Researcher: How does a minibinder cover exposed methionines, alanines and aromatic rings while accommodating the acidic side chains around them? That is the problem at this largely helical site on human UPF0696 protein C11orf68.

The target sequence is: EDGFTAEHLAAEAMAADMDPWLVFDARTTPATELDAWLAKYPPSQVTRYGDPGSPNSEPVGWIAVYGQGYSPNSGDVQGLQAAWEALQTSGRPITPGTLRQLAITHHVLSGKWLMHLAPGFKLDHAWAGIARAVVEGQLQVAKVSPRAKEGGRQVICVYTDDFTDRLGVLEADSAIRAAGIKCLLTYKPDVYTYLGIYRANRWHLCPTLYESRFQLGGSARGSRVLDRANNVELT

The starting binder is: TEDEVRKLFEALIKLFERAMKRVEELLKKAEEAAKNGDTETAEKYLEEAKYLALKARLIIYILKELAEETGNEEFKRMAEEAKRIIEEAEKRLKEVEEKVKEARS

In silico complex, binder last:
């Protein structure tokens, strides 16, 4: 690596967070309007900076769908950050168990399944399936990145409430698979994001907690989910 | 290179400045909504301000790491000033949060 790739990606992600979002909010918008919205704003055509010919004339940071039951609660993020700073100066070892306990103590428990897809029909179809699952109540909230100028892969993030609730995380994986999605999924707790802990970090922590791989032709229809921290299959 | 690090550092400073400007705007809107008795709207603005303040704090962590890795004294001073700014904003955020809670009665 060139030593600063993670920092550049973080800067781009932060810029996207602060630019306007295109949101379908099921809490205030009838479900019958979803298909028209999806047709108007396919993620393969919504451009990051409002290119000519795109449906948006202004920058778009994220395209998002909020479910009817979505209730935002970031938890005690300020307390989490303070405790993290104290821990780093305490001399105590920093391990995945340490991060888990900080997240529990401060109720910063959300996380997300991630998938990366090239722009085009496959991406737009996957997003539409996820968006419908959110509006129908199988999932709570999802977002997808807009198209970058270079046309690189885009990311869909599907959020869950509690990364320590294995059943809930696996149910979200199942809902994603029921939408017809067959690509690799990785799961990252938000606690790592809020503390600025990326793949290359000085504590050798792995922010990817789970991997989900579509399983075709086995005795069960669905996916195989691996716990990356313990190298244990959950399914 | 030194030029690549400087460009990244400057971009992060600009993002921090954008975030802090937006946080101040949101806090003003939260206070105004609370004064008008619209505590639901005030709470929405306050929550967005908290989220952006979190992101601004993450930018500072990256700035500090870049300053330490390069040993650049100008970067160290800029990161320390950004830290002072976010600490003041976090104080104001708590003050506005208390005003919103009082208005909810």
């Amino acid at each position: 690596e060139d030593g600063f790739t993670a920092e550049h990606l973080a800067a781009e992600a932060m810029a996207a967070d602060m630019d306007p979002w295109l949101v379908f909010d099921a809490r205030t918008t009838p479900a019958t309007e979803l298909d028209a919205w999806l047709a108007k704003y396919p993620p393969s055509q919504v451009t990051r900076y409002g290119d000519p010919g795109s449906p948006n004339s202004e920058p778009v940071g994220w395209i998002a769908v909020y479910g009817q039951g979505y209730s935002p609660n970031s938890g005690d993020v300020q307390g989490l950050q303070a405790a993290w700073e104290a821990l780093q100066t305490s001399g105590r070892p920093i391990t995945p168990g340490t991060l888990r306990q900080l997240a529990i103590t401060h109720h910063v428990l959300s996380g997300k399944w991630l998938m990366h897809l090239a722009p085009g029909f496959k991406l737009d179809h996957a997003w539409a399936g996820i968006a419908r699952a959110v509006v129908e109540g199988q999932l709570q909230v999802a977002k997808v990145s807009p198209r970058a100028k270079e046309g690189g892969r885009q990311v869909i993030c599907v959020y869950t409430d509690d990364f320590t609730d294995r059943l809930g995380v696996l149910e979200a994986d199942s809902a994603i698979r029921a939408a017809g999605i067959k690509c690799l999924l990785t799961y990252k707790p938000d606690v790592y994001t809020y503390l600025g802990i990326y793949r290359a970090n000085r504590w050798h922590l792995c922010p990817t907690l789970y991997e989900s791989r579509f399983q075709l032709g086995g005795s069960a229809r669905g996916s195989r989910v691996l716990d990356r921290a313990n190298n244990v299959e959950l399914t | 290179t030194e030029d690549e690090v400087r460009k990244l550092f400057e971009a992060l400073i600009k993002l921090f400045e954008r975030a802090m400007k937006r946080v101040e705007e949101l806090l003003k809107k939260a206070e105004e909504a609370a004064k008008n008795g619209d505590t639901e709207t005030a709470e929405k603005y306050l929550e967005e301000a908290k989220y952006l303040a979190l992101k601004a704090r993450l930018i500072i962590y990256i700035l500090k790491e870049l300053a330490e890795e390069t040993g650049n004294e100008e970067f160290k001073r800029m990161a320390e000033e950004a830290k002072r700014i976010i600490e003041e904003a976090e104080k104001r955020l708590k003050e506005v949060e208390e005003k919103v809670k009082e208005a909810r009665s």

Modeller: It has to shield nonpolar surface from water without stranding charges. All structures and outcomes here are computed predictions, not laboratory measurements.

Researcher: Leu15, in the binder's first helix, rests against target Ala11, Ala15 and Met18. What happens with tyrosine in place of Leu15?

Modeller: That is predicted to diminish binding, so the starting design remains the current lead. No reliable placement emerges for this mutant. Perhaps the larger, hydroxyl-bearing ring fits the nonpolar patch poorly.

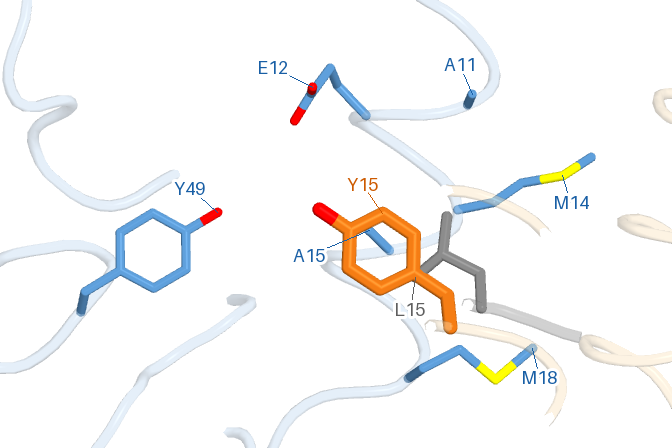
Tyrosine (orange) in place of binder Leu15 (gray), with target residues in blue, including Ala11, Ala15 and Met18. Only one of the repeated predictions is pictured each time, with dashes for its possible hydrogen bonds; the text counts only contacts that most of the models share.

Researcher: And glutamine in place of Lys94, which grazes target Gln78 from the third helix?

Modeller: Predicted binding is about the same, and lysine stays. Glutamine makes no lasting contact, suggesting a peripheral position.

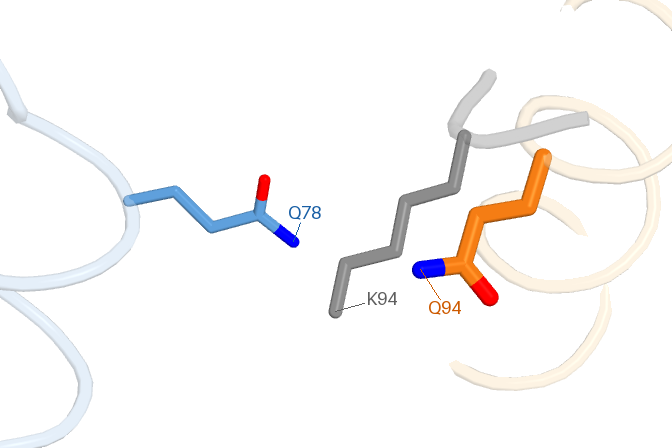
Glutamine in place of binder Lys94, with target Gln78.

Researcher: What about tyrosine in place of the binder's Ala11, a first-helix residue with no stable partner?

Modeller: It is expected to enhance affinity and joins the current lead. The ring lies against the target's own Ala11, probably covering surface that a methyl group cannot reach.

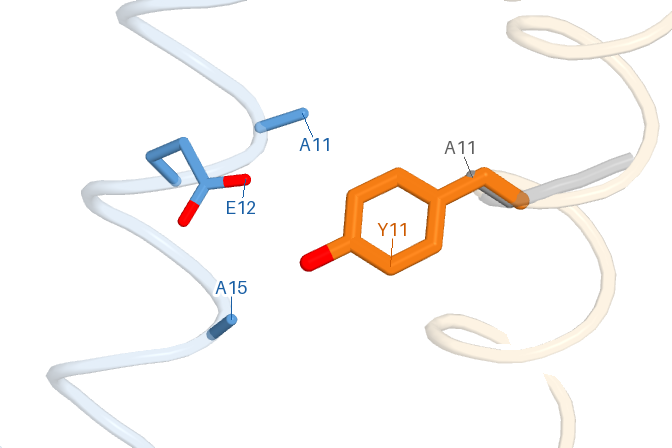
Tyrosine in place of binder Ala11, with target Ala11, Glu12 and Ala15.

Researcher: In the second helix, Leu58 touches target Met14, Tyr194 and Leu195. How does asparagine in place of Leu58 fare?

Modeller: It comes out roughly level in the prediction, so leucine stays. Asparagine still touches target Tyr194 and hydrogen-bonds to the backbone of Thr193 and Gly196, while binder Tyr61 loses its hydrogen bond to target Glu85. The gains and losses may cancel.

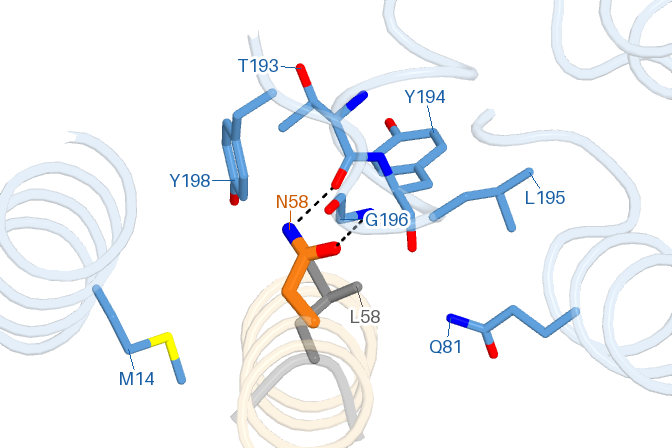
Asparagine in place of binder Leu58, with target Met14, Thr193, Tyr194, Leu195 and Gly196.

Researcher: Take lysine in place of Tyr11, with arginine in place of Glu90. The tyrosine covers target Ala11, and the third-helix glutamate brushes target Gln78.

Modeller: The pair comes out slightly ahead in the prediction and is kept. Lysine only skims target Ala11 and Glu12, and arginine skims Gln78. Positive charge may suit this acidic surface, but neither substitution can be credited alone.

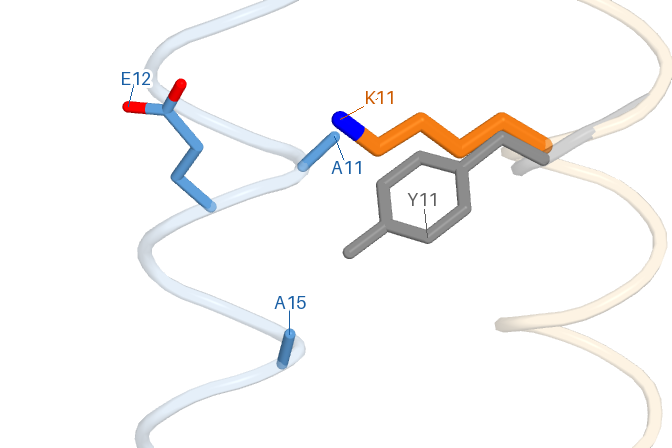
Lysine in place of binder Tyr11, with target Ala11, Glu12 and Ala15.

Researcher: What of valine in place of Tyr51 and histidine in place of Lys55, in the second helix? Tyrosine hydrogen-bonds to target Asp17 and touches Tyr194; lysine forms a salt bridge with that aspartate and touches target Met14.

Modeller: Expected affinity hardly changes, and neither is adopted. Valine keeps contact with target Tyr194 and histidine hydrogen-bonds to Asp17, which may preserve enough of the original arrangement.

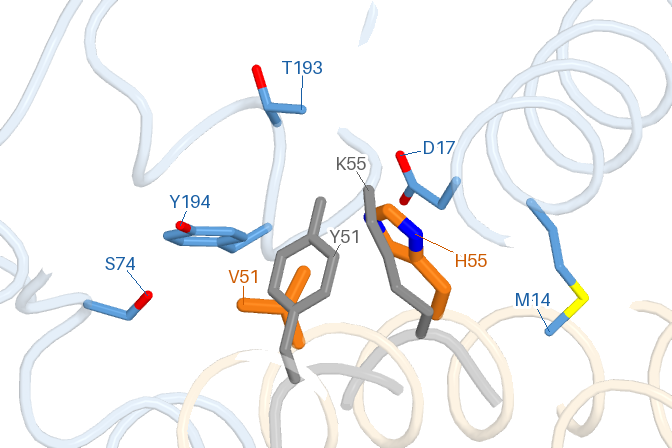
Valine and histidine in place of binder Tyr51 and Lys55, with target Met14, Asp17 and Tyr194.

Researcher: Consider leucine in place of Glu47 and glutamate in place of Arg90. The old residues, in the second and third helices, just reach target Ser74 and Gln78, respectively.

Modeller: The prediction is about even, leaving the current lead unchanged. Leucine finds no consistent partner, and glutamate brushes target Gln78 as arginine does. Both positions seem marginal here.

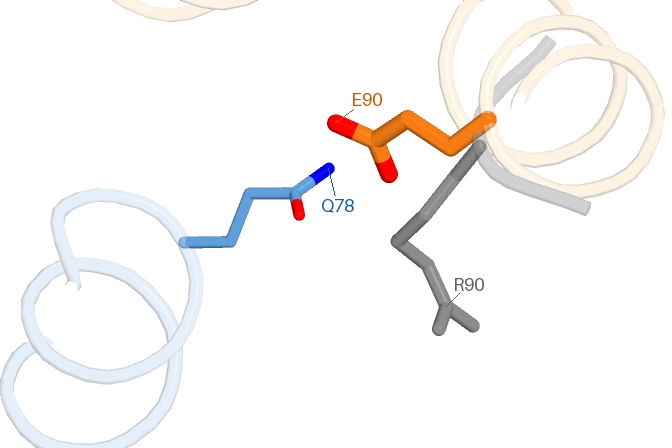
Glutamate in place of binder Arg90, with target Gln78.

Researcher: Suppose glutamate in place of Arg90 comes with methionine in place of Tyr51, whose partners are target Asp17 and Tyr194?

Modeller: That mutant is predicted to boost binding and becomes the current lead. Methionine settles against target Ser74, Val77 and Tyr194, while glutamate has no lasting contact. The flexible nonpolar chain plausibly suits that patch, though its effect is not isolated.

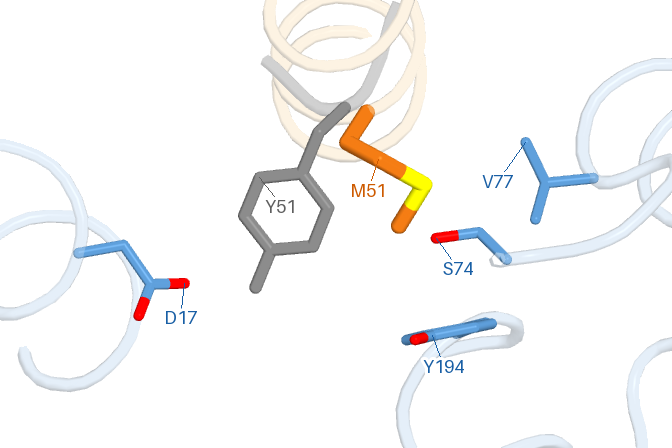
Methionine in place of binder Tyr51, with target Asp17, Ser74, Val77 and Tyr194.

Researcher: What about tyrosine in place of Met51 at that patch, plus leucine in place of Ile62, which meets target Glu7 from the second helix?

Modeller: They are expected to reduce affinity and are dropped. Tyrosine only grazes target Asp17 and Trp21, while leucine contacts target Met14 and Tyr198. Lost packing may matter, as may the loss of a hydrogen bond between binder Glu47 and target Ser74.

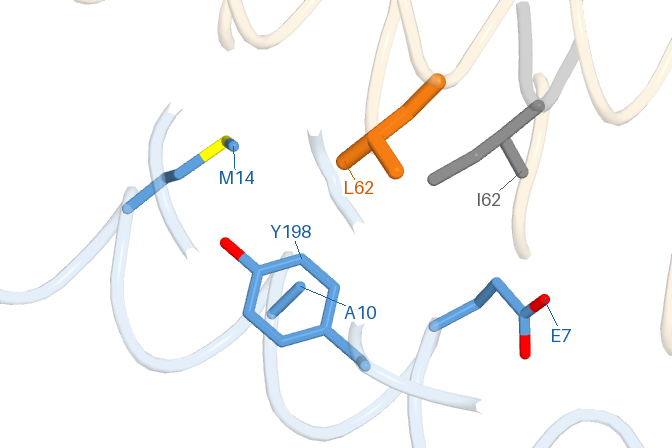
Leucine in place of binder Ile62, with target Glu7, Ala10, Met14 and Tyr198.

Researcher: On the same helix, Ala56 scarcely reaches target Met14, and Tyr61 hydrogen-bonds to target Glu85. How about tyrosine in place of Ala56 and serine in place of Tyr61?

Modeller: This mutant comes out behind in the prediction and is set aside. The new tyrosine touches target Met14 and Met18 and hydrogen-bonds to their backbone, but serine merely brushes target Leu195. Losing the ring at binder position 61 and its hydrogen bond may outweigh those gains.

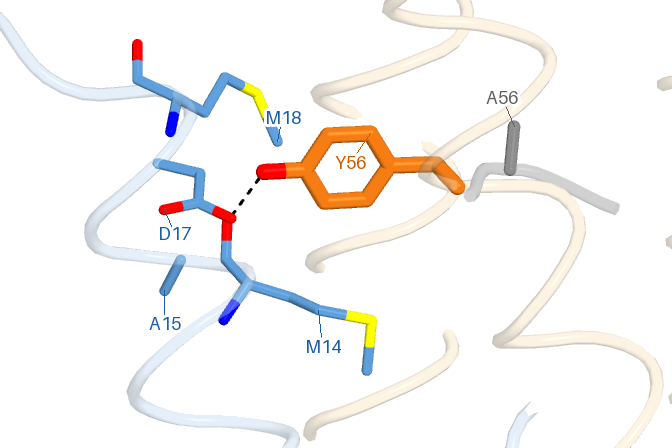
Tyrosine in place of binder Ala56, with target Met14, Ala15, Asp17 and Met18.

Researcher: Now take methionine in place of Leu15, tyrosine in place of Met51 and leucine in place of Glu65. Leu15 covers target Ala11, Ala15 and Met18, Met51 covers the target's Val77 patch, and second-helix Glu65 has no regular partner.

Modeller: Together they are predicted to diminish binding greatly, so none is kept. Met15 meets target Met14, Ala15 and Met18; Tyr51 meets target Asp17 and Trp21; Leu65 meets target Glu7. The binder shifts on the target, so these contacts may reflect a poorer overall fit, with no single cause identifiable.

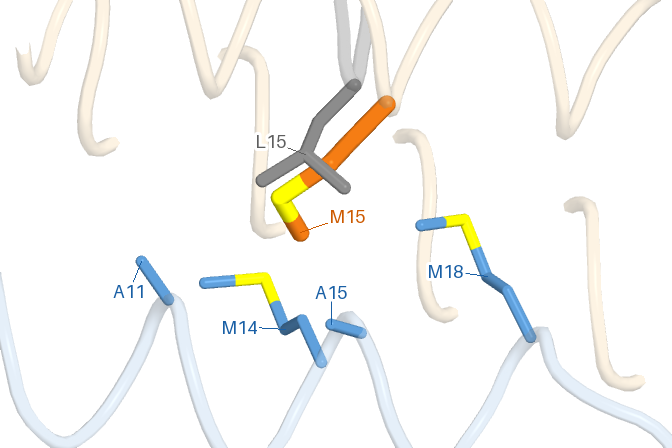
Methionine in place of binder Leu15, with target Ala11, Met14, Ala15 and Met18.

Researcher: And tyrosine in place of Met51 with tryptophan in place of Tyr61, changing the partners of the target's Val77 patch and Glu85?

Modeller: The combination is expected to reduce affinity, and the current lead stands. Tyr51 touches target Tyr194, while tryptophan only skims target Gln88, Arg202 and Trp203. Again, losing the hydrogen bond to target Glu85 may contribute.

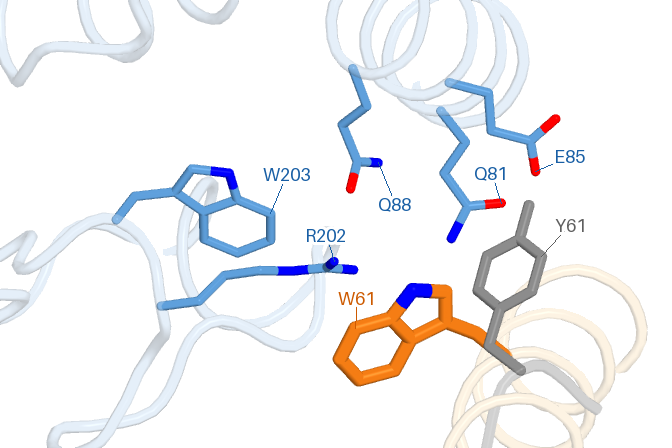
Tryptophan in place of binder Tyr61, with target Glu85, Gln88, Arg202 and Trp203.

Researcher: What if tyrosine in place of Met51 accompanies methionine in place of Ala19? That first-helix alanine hardly reaches target Met14 and Met18.

Modeller: This pair comes out ahead in the prediction, and both carry forward. Met19 nestles against both target methionines, while Tyr51 only grazes target Asp17 and Tyr194. Binder Leu15 and Arg22 gain contacts with target Met14 and Met18, respectively. Fuller coverage of those methionines is a plausible explanation.

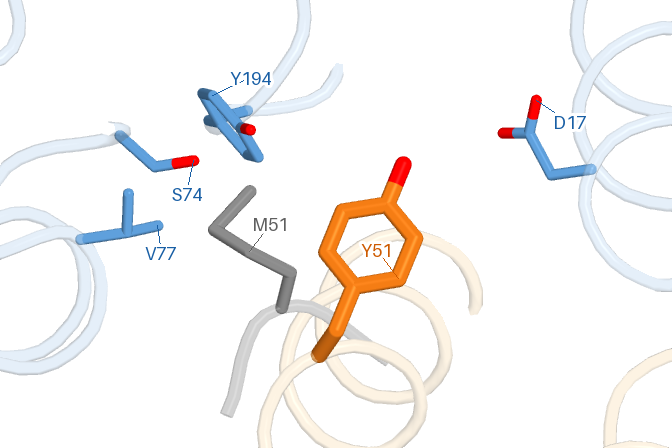
Tyrosine in place of binder Met51, with target Asp17, Ser74, Val77 and Tyr194.

Researcher: Consider alanine in place of Met19, isoleucine in place of both Leu54 and Leu58, and valine in place of Ile59. Met19 covers those methionines. In the second helix, Leu54 touches target Val77 and Gln78, with a backbone hydrogen bond to Gln81; the other two touch target Met14.

Modeller: The set is predicted to boost binding and becomes the current lead. Both isoleucines keep those contacts and add target Tyr194. Valine still touches target Met14, while alanine just reaches Met18. Isoleucine branches nearer the backbone than leucine, which may fit this surface more closely.

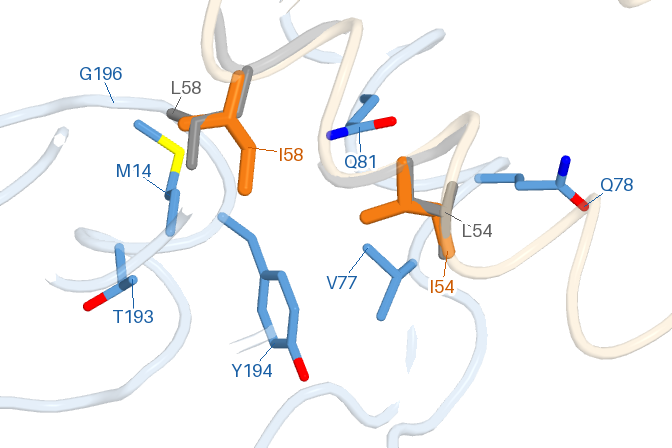
Isoleucine in place of binder Leu54 and Leu58, with target Met14, Val77, Gln78, Gln81 and Tyr194.

Researcher: What does leucine in place of Ile58 do alone? The isoleucine spans target Met14 and Tyr194.

Modeller: It comes out far behind in the prediction, so isoleucine stays. Leucine touches both and adds target Leu195, so its own contacts do not explain the drop. Elsewhere, binder Lys11 loses target Ala11 and a salt bridge to Glu12, and binder Leu15 loses target Met14. Side-chain shape here may influence how the first helix sits.

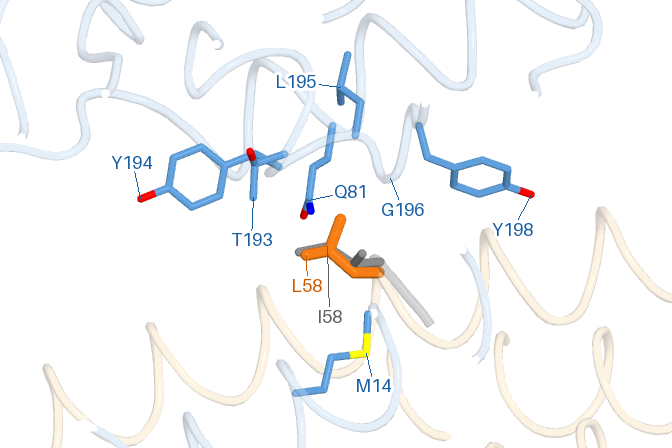
Leucine in place of binder Ile58, with target Met14, Tyr194 and Leu195.

Researcher: How about arginine in place of Lys7, which has no steady partner from the first helix, and isoleucine in place of Val59, which touches target Met14?

Modeller: Predicted binding stays much the same, and neither is retained. Arginine also lacks a partner and isoleucine still meets target Met14, so the extra carbon seems tolerated.

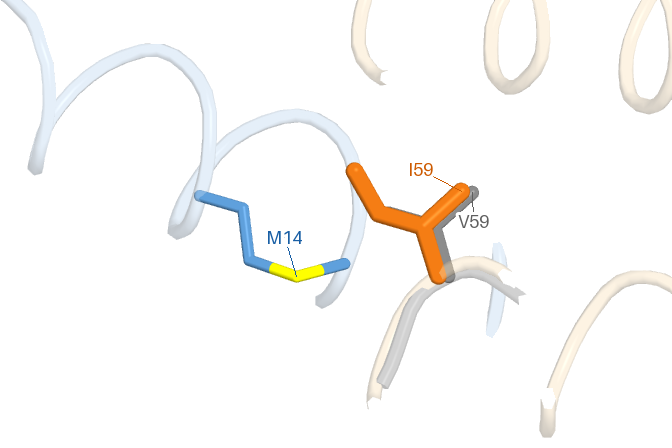
Isoleucine in place of binder Val59, with target Met14.

Researcher: And isoleucine in place of Val59 with glutamine in place of Glu65? That glutamate now forms a salt bridge with target Arg202 and lies against Trp203.

Modeller: Expected affinity is essentially unchanged, as is the current lead. Isoleucine keeps target Met14, while glutamine hydrogen-bonds to target Glu7 and the backbone of Ala200, perhaps compensating for the salt bridge.

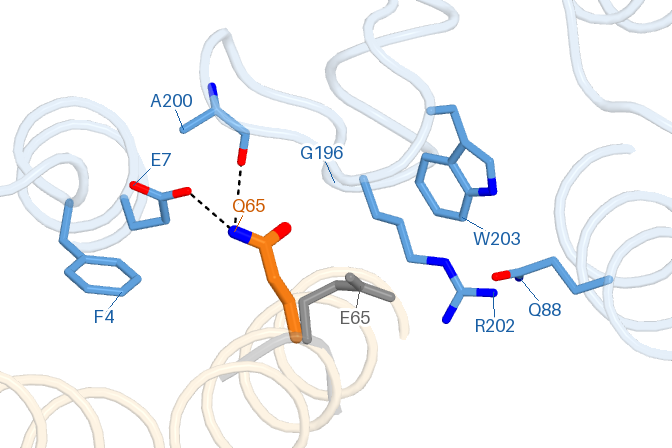
Glutamine in place of binder Glu65, with target Glu7, Ala200, Arg202 and Trp203.

Researcher: What about isoleucine in place of both Val59 and Leu8? That first-helix leucine rests on target Phe4, Glu7 and His8.

Modeller: The mutant comes out about level in the prediction and is not carried forward. Both positions keep their partners, suggesting that either branching pattern serves at binder position 8.

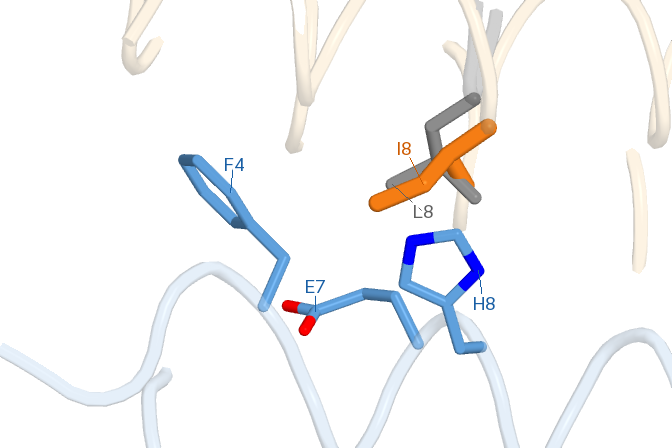
Isoleucine in place of binder Leu8, with target Phe4, Glu7 and His8.

Researcher: Take methionine in place of Ala19, tryptophan in place of Tyr51 and methionine in place of Leu66. The alanine grazes target Met18, the tyrosine grazes target Asp17, and the second-helix leucine touches target Phe4.

Modeller: They are expected to enhance affinity slightly, and all are kept. Met19 covers target Met14 and Met18, Trp51 lies on target Ser74, Val77 and Tyr194, and Met66 retains target Phe4. Broader nonpolar coverage may help, partly offset by losses such as binder Ile54's contact with target Tyr194.

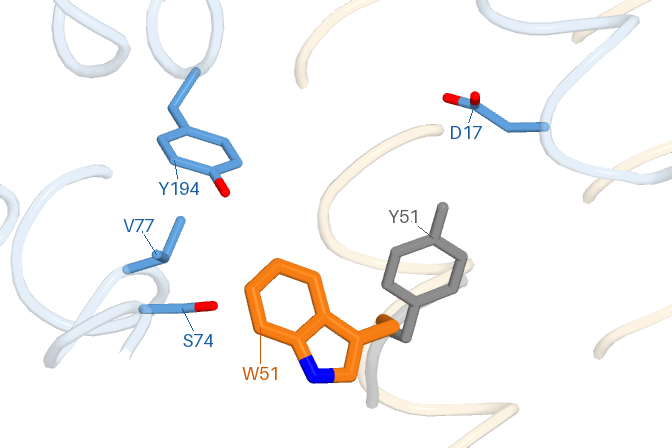
Tryptophan in place of binder Tyr51, with target Asp17, Ser74, Val77 and Tyr194.

Researcher: Which design is best overall?

Modeller: That last mutant, which comes out far ahead of the start in the prediction, with a confidently modelled interface. Its new residues are Lys11, Met19, Trp51, Ile54, Ile58, Val59 and Met66.

Its sequence is: TEDEVRKLFEKLIKLFERMMKRVEELLKKAEEAAKNGDTETAEKYLEEAKWLAIKARIVIYILKEMAEETGNEEFKRMAEEAKRIIEEAEKRLKEVEEKVKEARS

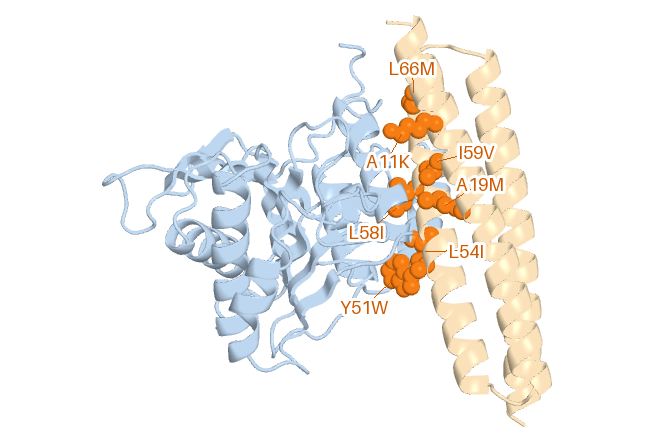
The final complex, with the target pale blue, the binder pale orange and side chains that differ from the start as orange spheres.

Researcher: So what does this target want from a binder?

Modeller: The predictions favor a nonpolar face built from two helices. Binder Leu15, Met19 and valine or isoleucine at 59 cover the area around target Met14 and Met18. Isoleucine at 58, spanning target Met14 and Tyr194, is strongly preferred to leucine in the later design. Methionine or tryptophan at 51, beside Ile54, covers the target's Val77 patch, although that evidence comes from combined substitutions. Leucine or isoleucine at 8 and leucine or methionine at 66 cover target Phe4.

Around that face, the favored design pairs binder Lys11, Arg18, Lys55 and Arg57 with target Glu12, Asp19, Asp17 and Glu85, respectively, and binder Tyr61 hydrogen-bonds to the same Glu85. The predictions argue against tyrosine at binder position 15, a return to leucine at 58 and, less certainly, replacing Tyr61. They favor side chains shaped to fit the nonpolar patches, edged by polar groups that meet the target's acidic residues.